# A nanobody on a helical patch of a bacterial aminotransferase

The surface covered by this nanobody was a helical patch on a bacterial aminotransferase class I/classII large domain-containing protein. It mixed hydrophobic side chains with charged ones, most of them acidic.

Target sequence: MTVGRQQLSALAERLGLSCLPSATNFVNIDVGDGERARQILQQLLERDIFVRMPSKPPGDRCIRVTIGHAEDHEILIDALAEILNGLPG

Starting nanobody: QVQLQESGGGLVQSGGSLRLSCAASRNNIVFNIMGWYRQAPGNQRELVASIRLSGRTKYVDSVKGRFTISRDIAENTVYLQMNSLNPEDTAVYYCKGEARIRGERYDYWGKGTQVTVSS

Folding the sequences together gives this model.
């Protein structure tokens, strides 16, 4: 659990993103604003990658990712990098 | 247009060390893979080392244990620490970045930096 959380947070940081503190089996990755979060969530779904978007501030500008196996985290971070490369700003 | 710029090459005696750097001209493109290739006179360009966004690395056998690839995400820069150099390491070293954008792969190459190892 702790190793998986650390890996996922480190991968998000490699993309220049911040994570909210978490003691649960999730990591909240801050993507800047709610429109970006919705676009990212939709594009991840198109790639069969399932994440959540918390409904209340400050989570409503984040994507919530369940901590999983290292291989799953690598798939997510590669997809996220591609999605971010295609978004404005 | 993203451009890659290598630095740190030069002349060094056998057994010496060099550190190569490669910086992207813009930091708004995330590369899924960055790497170093080299080309000696009369040879084809070959992979030396690569590093994925995840941090997973790959090395050609001839440099394992002597070279270390690393990456600085904040500076959008990749490094190659080259230790225990020998004359067979003499080559032009090229930086490569691979990015995916909207389903397509884009490869970016630097112009190269000369590394010369004298006996």
């Amino acid at each position: 659990m702790t190793v998986g959380r650390q890996q996922l947070s480190a991968l998000a940081e490699r993309l220049g993103l911040s994570c909210l503190p978490s003691a649960t089996n999730f990591v909240n990755i801050d993507v800047g604003d709610g429109e970006r979060a919705r676009q990212i969530l939709q594009q991840l779904l198109e790639r069969d990658i399932f994440v959540r978007m918390p409904s209340k501030p400050p989570g409503d500008r984040c994507i919530r990712v369940t901590i999983g196996h290292a291989e799953d985290h690598e798939i997510l971070i590669d997809a996220l990098a591609e999605i971010l490369n295609g978004l404005p700003g | 247009q993203v451009q890659l710029q290598e630095s740190g090459g030069g002349l060094v005696q056998s057994g010496g060390s060099l550190r190569l750097s490669c910086a992207a001209s813009r930091n708004n493109i995330v590369f899924n893979i960055m790497g170093w290739y080299r080309q000696a006179p009369g040879n084809q360009r070959e992979l030396v080392a690569s590093i994925r966004l995840s941090g997973r690395t790959k090395y050609v056998d001839s440099v394992k244990g002597r070279f270390t690839i690393s990456r600085d995400i904040a500076e959008n820069t990749v490094y190659l620490q080259m230790n225990s150099l020998n004359p067979e390491d003499t080559a032009v070293y090229y930086c490569k970045g691979e990015a995916r954008i909207r389903g397509e792969r884009y490869d970016y190459w630097g112009k190269g930096t000369q590394v010369t190892v004298s006996s």

Numbering runs sequentially along each chain, without an antibody numbering scheme. All structures and outcomes here came from computation, and none was confirmed by experiment.

In the starting model, the nanobody's CDR1 loop lay against target Leu15, Asp78, Ala81 and Asn85. CDR2 met target Arg14, Leu15, Glu74, Ile77 and Asp78, while framework residue Ile73 also touched target Arg14. CDR3 covered target Glu82, Asn85 and Gly86. Each new design was made by mutating the nanobody of the working design, the best so far, and was compared with it.

## Arg56Asn + Arg100Thr + Gly103Tyr

This design was predicted to bind worse. CDR2 position 56 lost its salt bridge to target Glu74, and CDR3 position 100 lost its bridge to target Glu82. Tyr103 reached target Glu46 and Arg47 but gave up glycine's backbone hydrogen bond to Glu82. The new contacts apparently could not offset the losses.

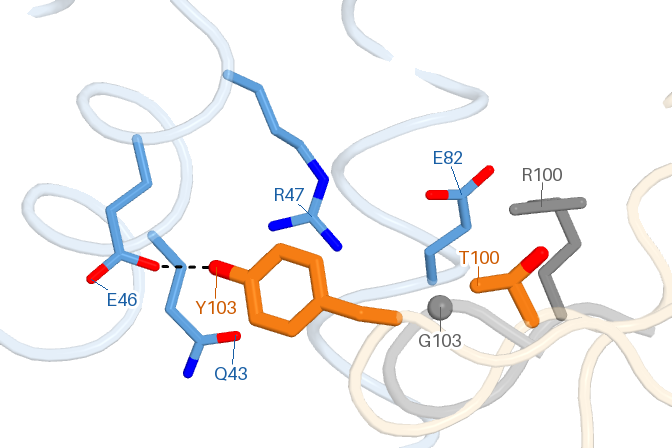
Arg100Thr and Gly103Tyr near target Glu46, Arg47 and Glu82, with old side chains gray, new ones orange and target residues blue. These views use one predicted model apiece and draw its polar contacts as dashes; the text goes by what most predictions agree on, which may be fewer bonds.

## Ser54Pro + Ile101Phe

Predicted affinity fell with this pair. In CDR2, Pro54 still touched target Glu74 but lost serine's backbone hydrogen bond to target Arg14. Proline has no amide hydrogen and restricts the backbone, which may have mattered. In CDR3, Phe101 rested on target Asn85 as isoleucine had.

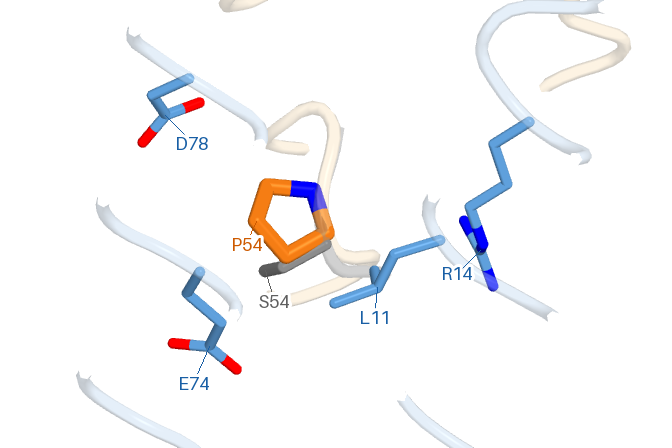
Ser54Pro with target Leu11, Arg14, Glu74 and Asp78.

## Gly55Lys + Arg100Gln

The modelled interface deteriorated, and the nanobody could not be placed reliably. Gly55 had grazed target Arg14, so lysine may have brought like charges together. Glutamine also lacked the charge that had paired Arg100 with target Glu82.

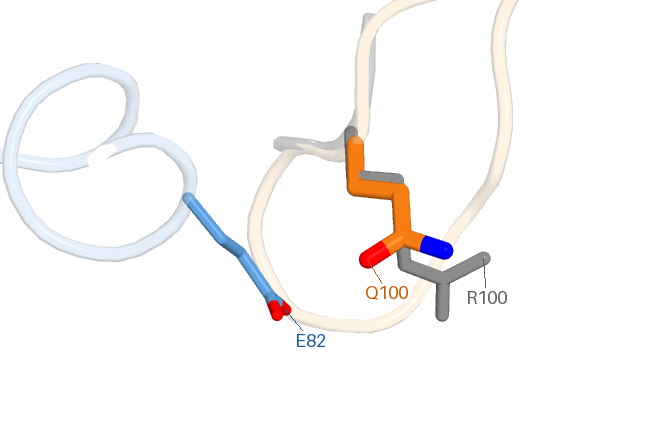
Arg100Gln beside target Glu82.

## Asn28Gly + Leu53Gly + Ala99Gly

With these three glycines, predicted binding was far weaker and the pose uncertain. Asn28 and Ala99 had only brushed target Asn85, whereas Leu53 had nestled against target Leu15 and Ile77. Removing that hydrophobic side chain was a plausible cause, though glycines can also loosen loops.

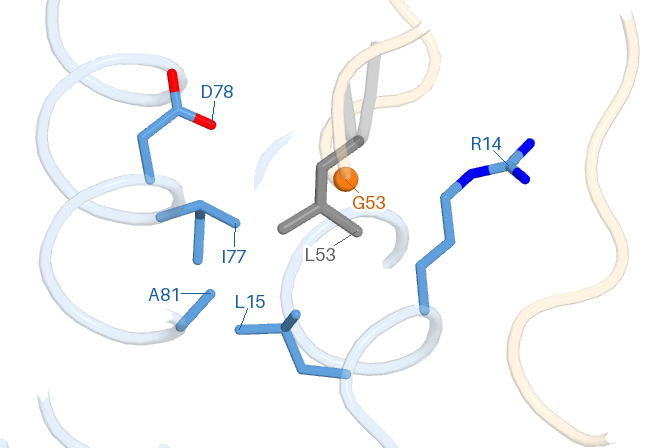
Leu53Gly among target Arg14, Leu15, Ile77, Asp78 and Ala81.

## Val30Ile + Arg100Ile + Glu104Gln

Predicted affinity hardly changed. In CDR1, the larger Ile30 kept valine's contacts and added target Leu84. Ile100 still lay against target Glu82 and kept its backbone bond to target Asn85, but the salt bridge went, as did Gly103's bond to Glu82. Gln104 made no lasting contact. Gains and losses may have cancelled.

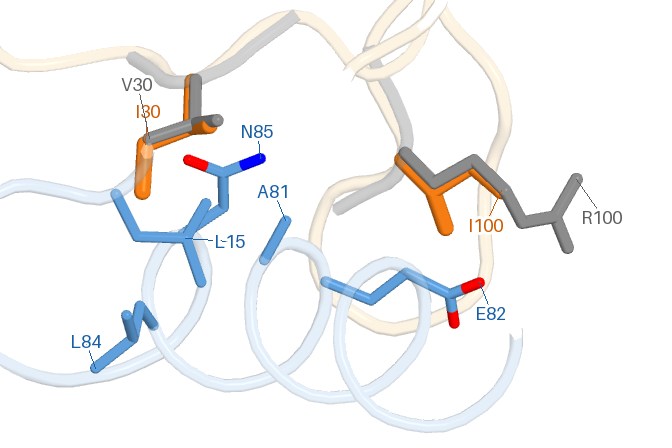
Val30Ile and Arg100Ile with target Leu15, Ala81, Glu82, Leu84 and Asn85.

## Ile29Leu + Ala99Pro

This design was predicted to bind about as well as the working design. Leu29 sat more fully against target Asn85, which Pro99, like alanine, only skimmed. The nanobody's Asn32 lost its hydrogen bond to target Asp78 without an evident net cost.

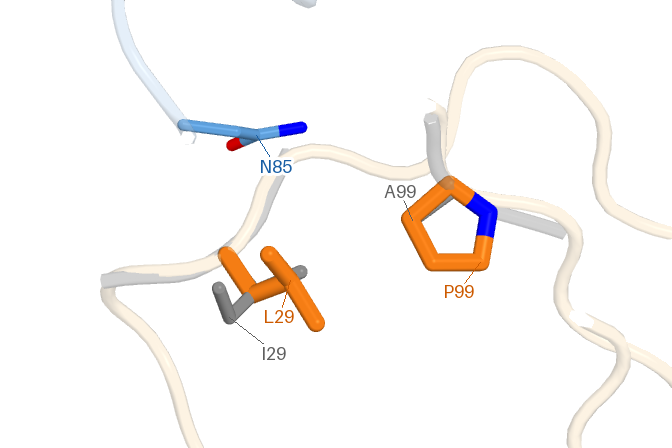
Ile29Leu and Ala99Pro near target Asn85.

## Leu53Glu + Ser54Trp + Arg100Ala

Predicted affinity dropped sharply, and no dependable pose emerged. Glu53 put a negative charge where leucine had met target Leu15 and Ile77, close to acidic Asp78. Tryptophan may have crowded serine's place by target Arg14, and Ala100 could not form a salt bridge with target Glu82. Any of these could have contributed.

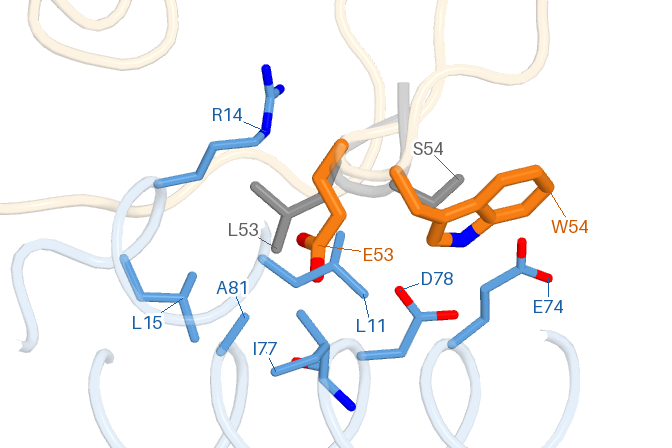
Leu53Glu and Ser54Trp with target Leu11, Arg14, Leu15, Glu74, Ile77 and Asp78.

## Ser54Ile + Arg102Gln

The modelled interface held about level. Ile54 lost the backbone bond to target Arg14 but lay against target Leu11, His73 and Glu74, and the nanobody's Arg52 gained a salt bridge to Glu74. Gln102 still touched target Gly86 without hydrogen bonding to it. The new contacts seemed to compensate for both lost bonds.

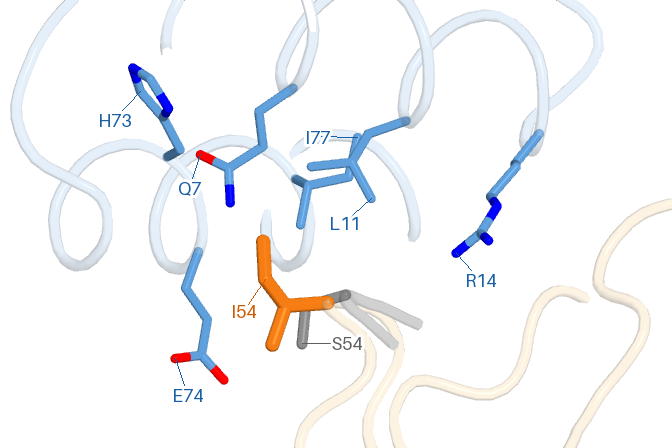
Ser54Ile among target Leu11, Arg14, His73, Glu74 and Ile77.

## Ile29Val + Asn32Asp + Arg102His

These mutations weakened predicted binding. Val29 stayed at the edge of target Asn85, and His102 preserved arginine's contacts with target Gly86. Asp32, however, no longer engaged target Asp78. Since that hydrogen bond had been lost harmlessly before, repulsion between the two carboxylates was a likelier explanation.

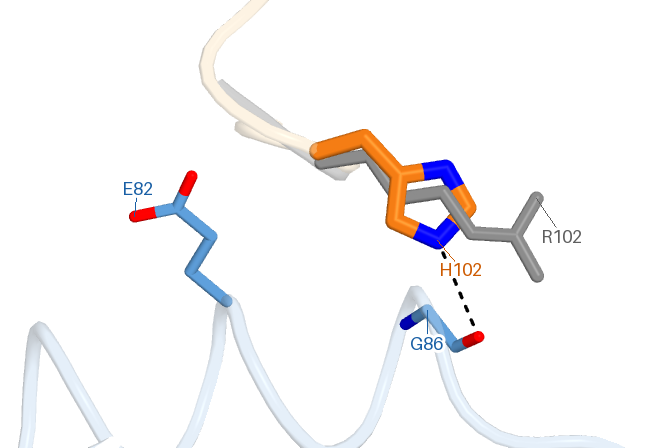
Arg102His beside target Glu82 and Gly86.

## Val30Ile + Phe31Leu + Arg100Leu

Predicted affinity stayed much the same. Ile30 again reached target Leu84, while Leu100 kept its contact with target Glu82 and its backbone bond to Asn85 but had no salt bridge. Neither residue at position 31 engaged the target consistently. Extra hydrophobic contact may again have balanced a lost charge pair.

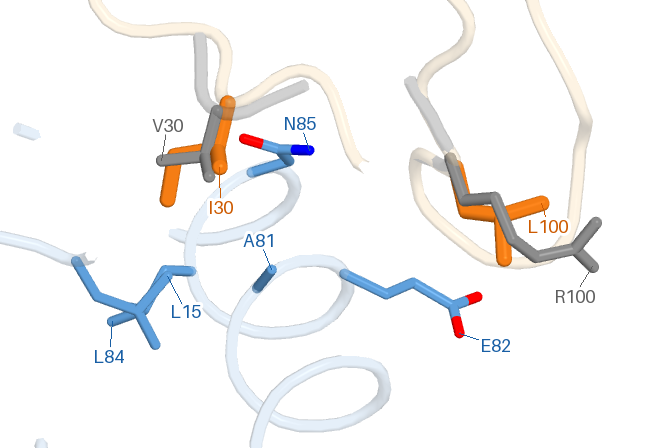
Val30Ile and Arg100Leu with target Leu15, Ala81, Glu82, Leu84 and Asn85.

## Ser54Arg + Arg56Tyr + Glu104Thr

The design was predicted to bind far worse, with its position on the target unresolved. Arg54 brought a long, positive side chain near target Arg14, and Tyr56 could not replace the salt bridge to target Glu74. Glu104 had scarcely met target Glu82, so the CDR2 mutations were the stronger suspects.

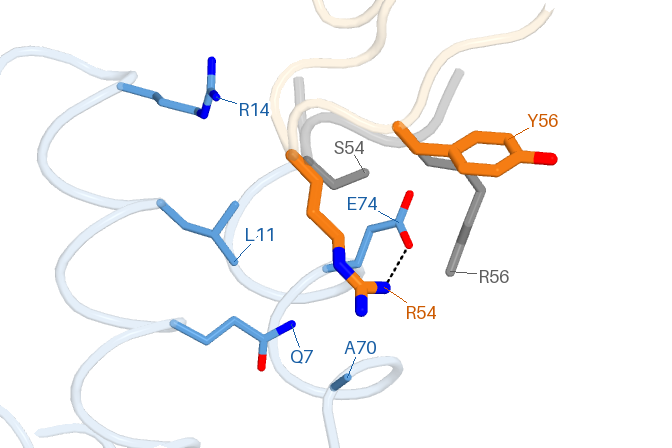
Ser54Arg and Arg56Tyr near target Leu11, Arg14 and Glu74.

## Val30Ile + Asn32Gln + Ile33Val

Predicted affinity rose with these CDR1 mutations. Ile30 added target Leu84 to its contacts, this time with Arg100 intact. Gln32, one methylene longer than asparagine, lay against target Asp78 and hydrogen bonded to its backbone. Position 33 remained without a consistent contact. A closer fit at positions 30 and 32 probably helped, though neither was tested alone. This became the working design.

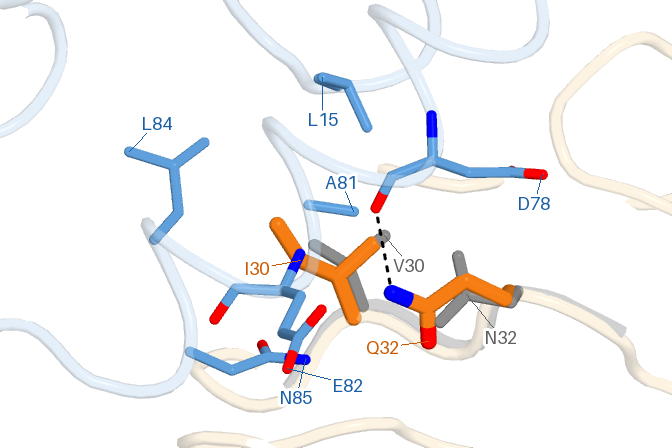
Val30Ile and Asn32Gln with target Leu15, Asp78, Ala81, Leu84 and Asn85.

## Arg56Pro + Ala99Leu + Arg102Asn

Against the new working design, the modelled interface deteriorated. Pro56 gave up the salt bridge to target Glu74, and the shorter Asn102 lost the hydrogen bond to target Gly86. The nanobody's Gln32 also sat less closely on target Asp78. Leu99 made fuller contact with target Asn85, apparently too little to compensate.

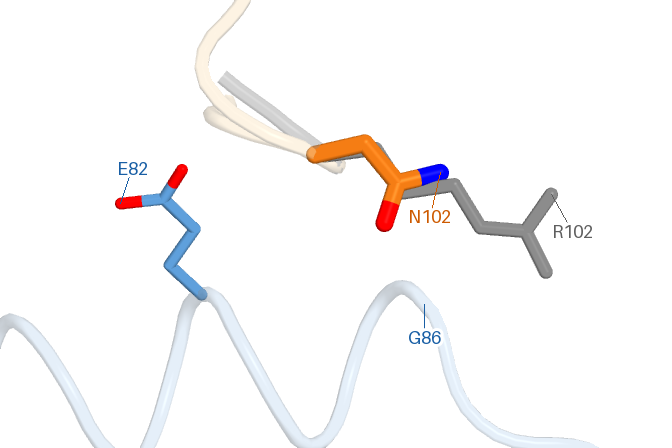
Arg102Asn beside target Glu82 and Gly86.

## Leu53Ile + Glu104Arg

This pair was predicted to bind more tightly. Ile53 retained the hydrophobic contacts with target Leu15 and Ile77 and added a backbone hydrogen bond to target Arg14, perhaps because its branching subtly repositioned the loop. Arg104, like glutamate, only grazed target Glu82, but its positive charge may have suited that acidic neighborhood. Both mutations were carried into the working design, their separate contributions unknown.

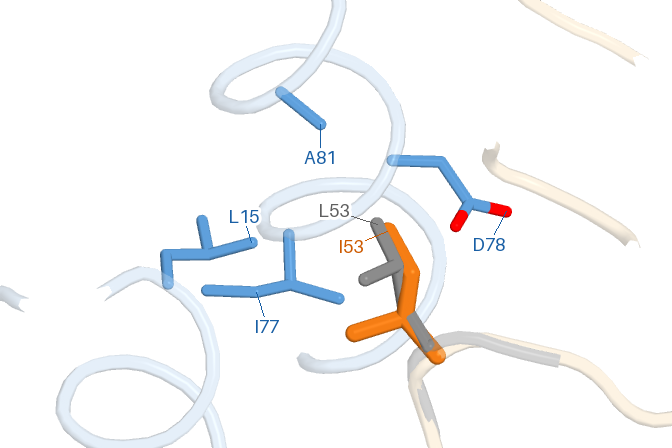
Leu53Ile among target Leu15, Ile77, Asp78 and Ala81.

## Ile29Glu + Ile53Lys + Arg100Ser

Predicted affinity fell steeply, and the pose became unreliable. Lys53 put a charge where isoleucine had fitted against target Leu15 and Ile77, probably a costly exchange near target Arg14. Ser100 lacked the charge to pair with target Glu82, and Glu29 added an acid at the rim near target Asn85.

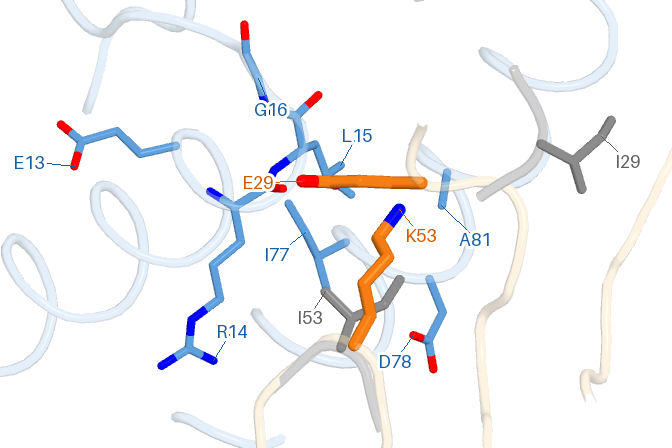
Ile53Lys and Ile29Glu, laid onto the earlier design's pose, near target Arg14, Leu15, Ile77 and Asp78.

## Ile53Ser + Arg100Ser

Here the nanobody was predicted to bind much more weakly. Ser53 abandoned target Arg14, Leu15 and Ile77 and, along with Ser54, hydrogen bonded to target Asp78. Ile30 lost target Leu15, Gln32 shifted from Asp78 to target Glu82, and Ser100 formed no salt bridge. The rearrangement suggested that polar bonds were a poor substitute for a hydrophobic anchor.

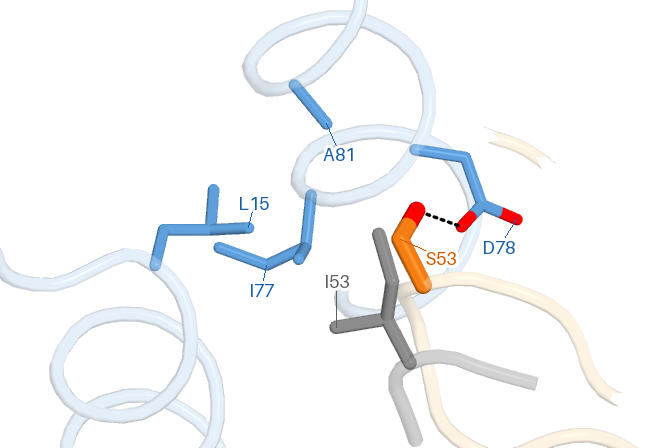
Ile53Ser with target Leu15, Ile77, Asp78 and Ala81.

## Arg52Ala + Ile53Val + Ser54Lys

These CDR2 mutations lowered predicted affinity. Ala52 lost the salt bridge to target Asp78, although Lys54 formed one instead. The smaller Val53 no longer reached target Ile77, and positions 53 and 54 both lost their backbone bonds to target Arg14. Gln32 let go of Asp78, and Arg56's bridge to target Glu74 broke. One new charge pair apparently could not repay so much.

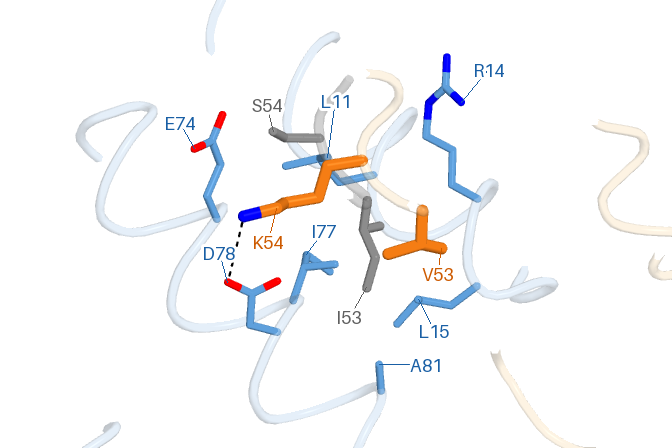
Ser54Lys and Ile53Val with target Leu11, Arg14, Leu15, Glu74, Ile77 and Asp78.

## Gln32Asn + Ser54Thr + Arg100Leu

The design was predicted to bind worse. Asn32 kept the bond to target Asp78's backbone but no longer rested against that residue. Thr54 gained target Leu11 while losing the bond to target Arg14, Leu100 lacked the salt bridge to target Glu82, and Ile30 slipped off target Leu15. Several modest losses may have added up.

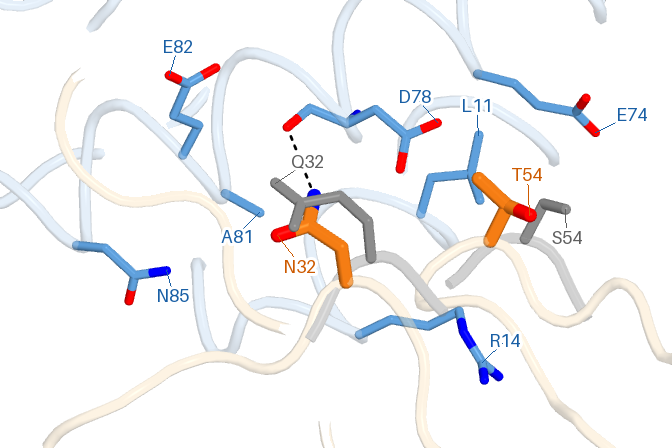
Ser54Thr and Gln32Asn near target Leu11, Arg14, Glu74 and Asp78.

## Ile29Thr + Ser54Arg

The modelled interface deteriorated greatly, leaving no trustworthy pose. Ile29 had been peripheral, whereas Ser54 had bonded to target Arg14 and touched target Glu74. Both designs containing Arg54 fared very poorly, suggesting crowding or repulsion near Arg14, though neither isolated it.

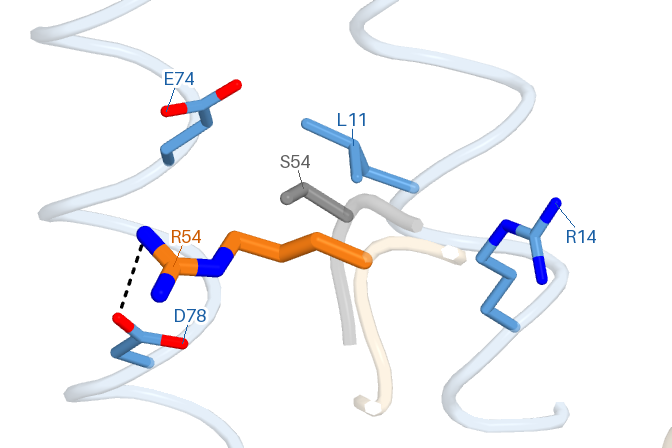
Ser54Arg with target Leu11, Arg14, Glu74 and Asp78.

## The final design

The best design overall carried Val30Ile + Asn32Gln + Ile33Val + Leu53Ile + Glu104Arg. It was predicted to bind far better than the starting nanobody, with moderate confidence in the modelled interface.

Final nanobody: QVQLQESGGGLVQSGGSLRLSCAASRNNIIFQVMGWYRQAPGNQRELVASIRISGRTKYVDSVKGRFTISRDIAENTVYLQMNSLNPEDTAVYYCKGEARIRGRRYDYWGKGTQVTVSS

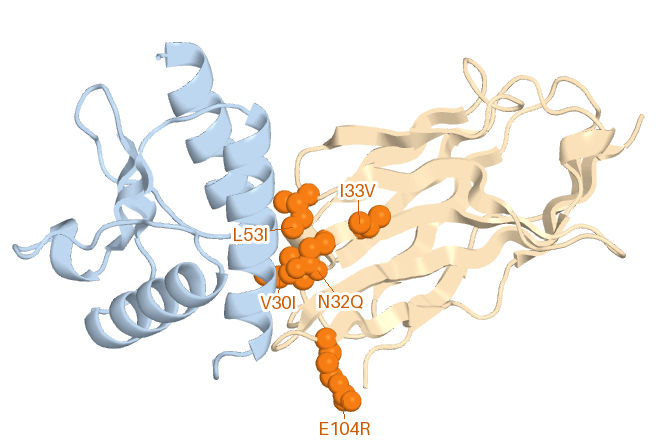
The whole final complex, with the target pale blue, the nanobody pale orange and side chains that differ from the start as orange spheres.

## What the predictions favor on this target

The predictions favor a hydrophobic center: nanobody Ile30 against target Leu15, Ala81 and Leu84, and Ile53 against target Leu15 and Ile77. Beside it, they favor Gln32 on target Asp78 and a small Ser54 whose backbone bonds to target Arg14, although isoleucine was tolerated at 54 in one design.

Around that center, they favor positive side chains facing the target's acids: Arg52 with Asp78, Arg56 with Glu74, and Arg100 with Glu82, possibly helped by Arg104. Isoleucine or leucine at 100 broke even only alongside Val30Ile. Backbone bonds from positions 30 and 100 to target Asn85, and contacts from Ile101, Arg102 and Gly103 to target Asn85, Gly86 and Glu82, respectively, complete the modelled interface.

Because mutations always came in groups, the warnings are inferences. The predictions argue most strongly against glycine, serine or a charge at nanobody position 53, and against arginine or tryptophan at 54. They also disfavor aspartate at 32 and giving up the arginine at 56.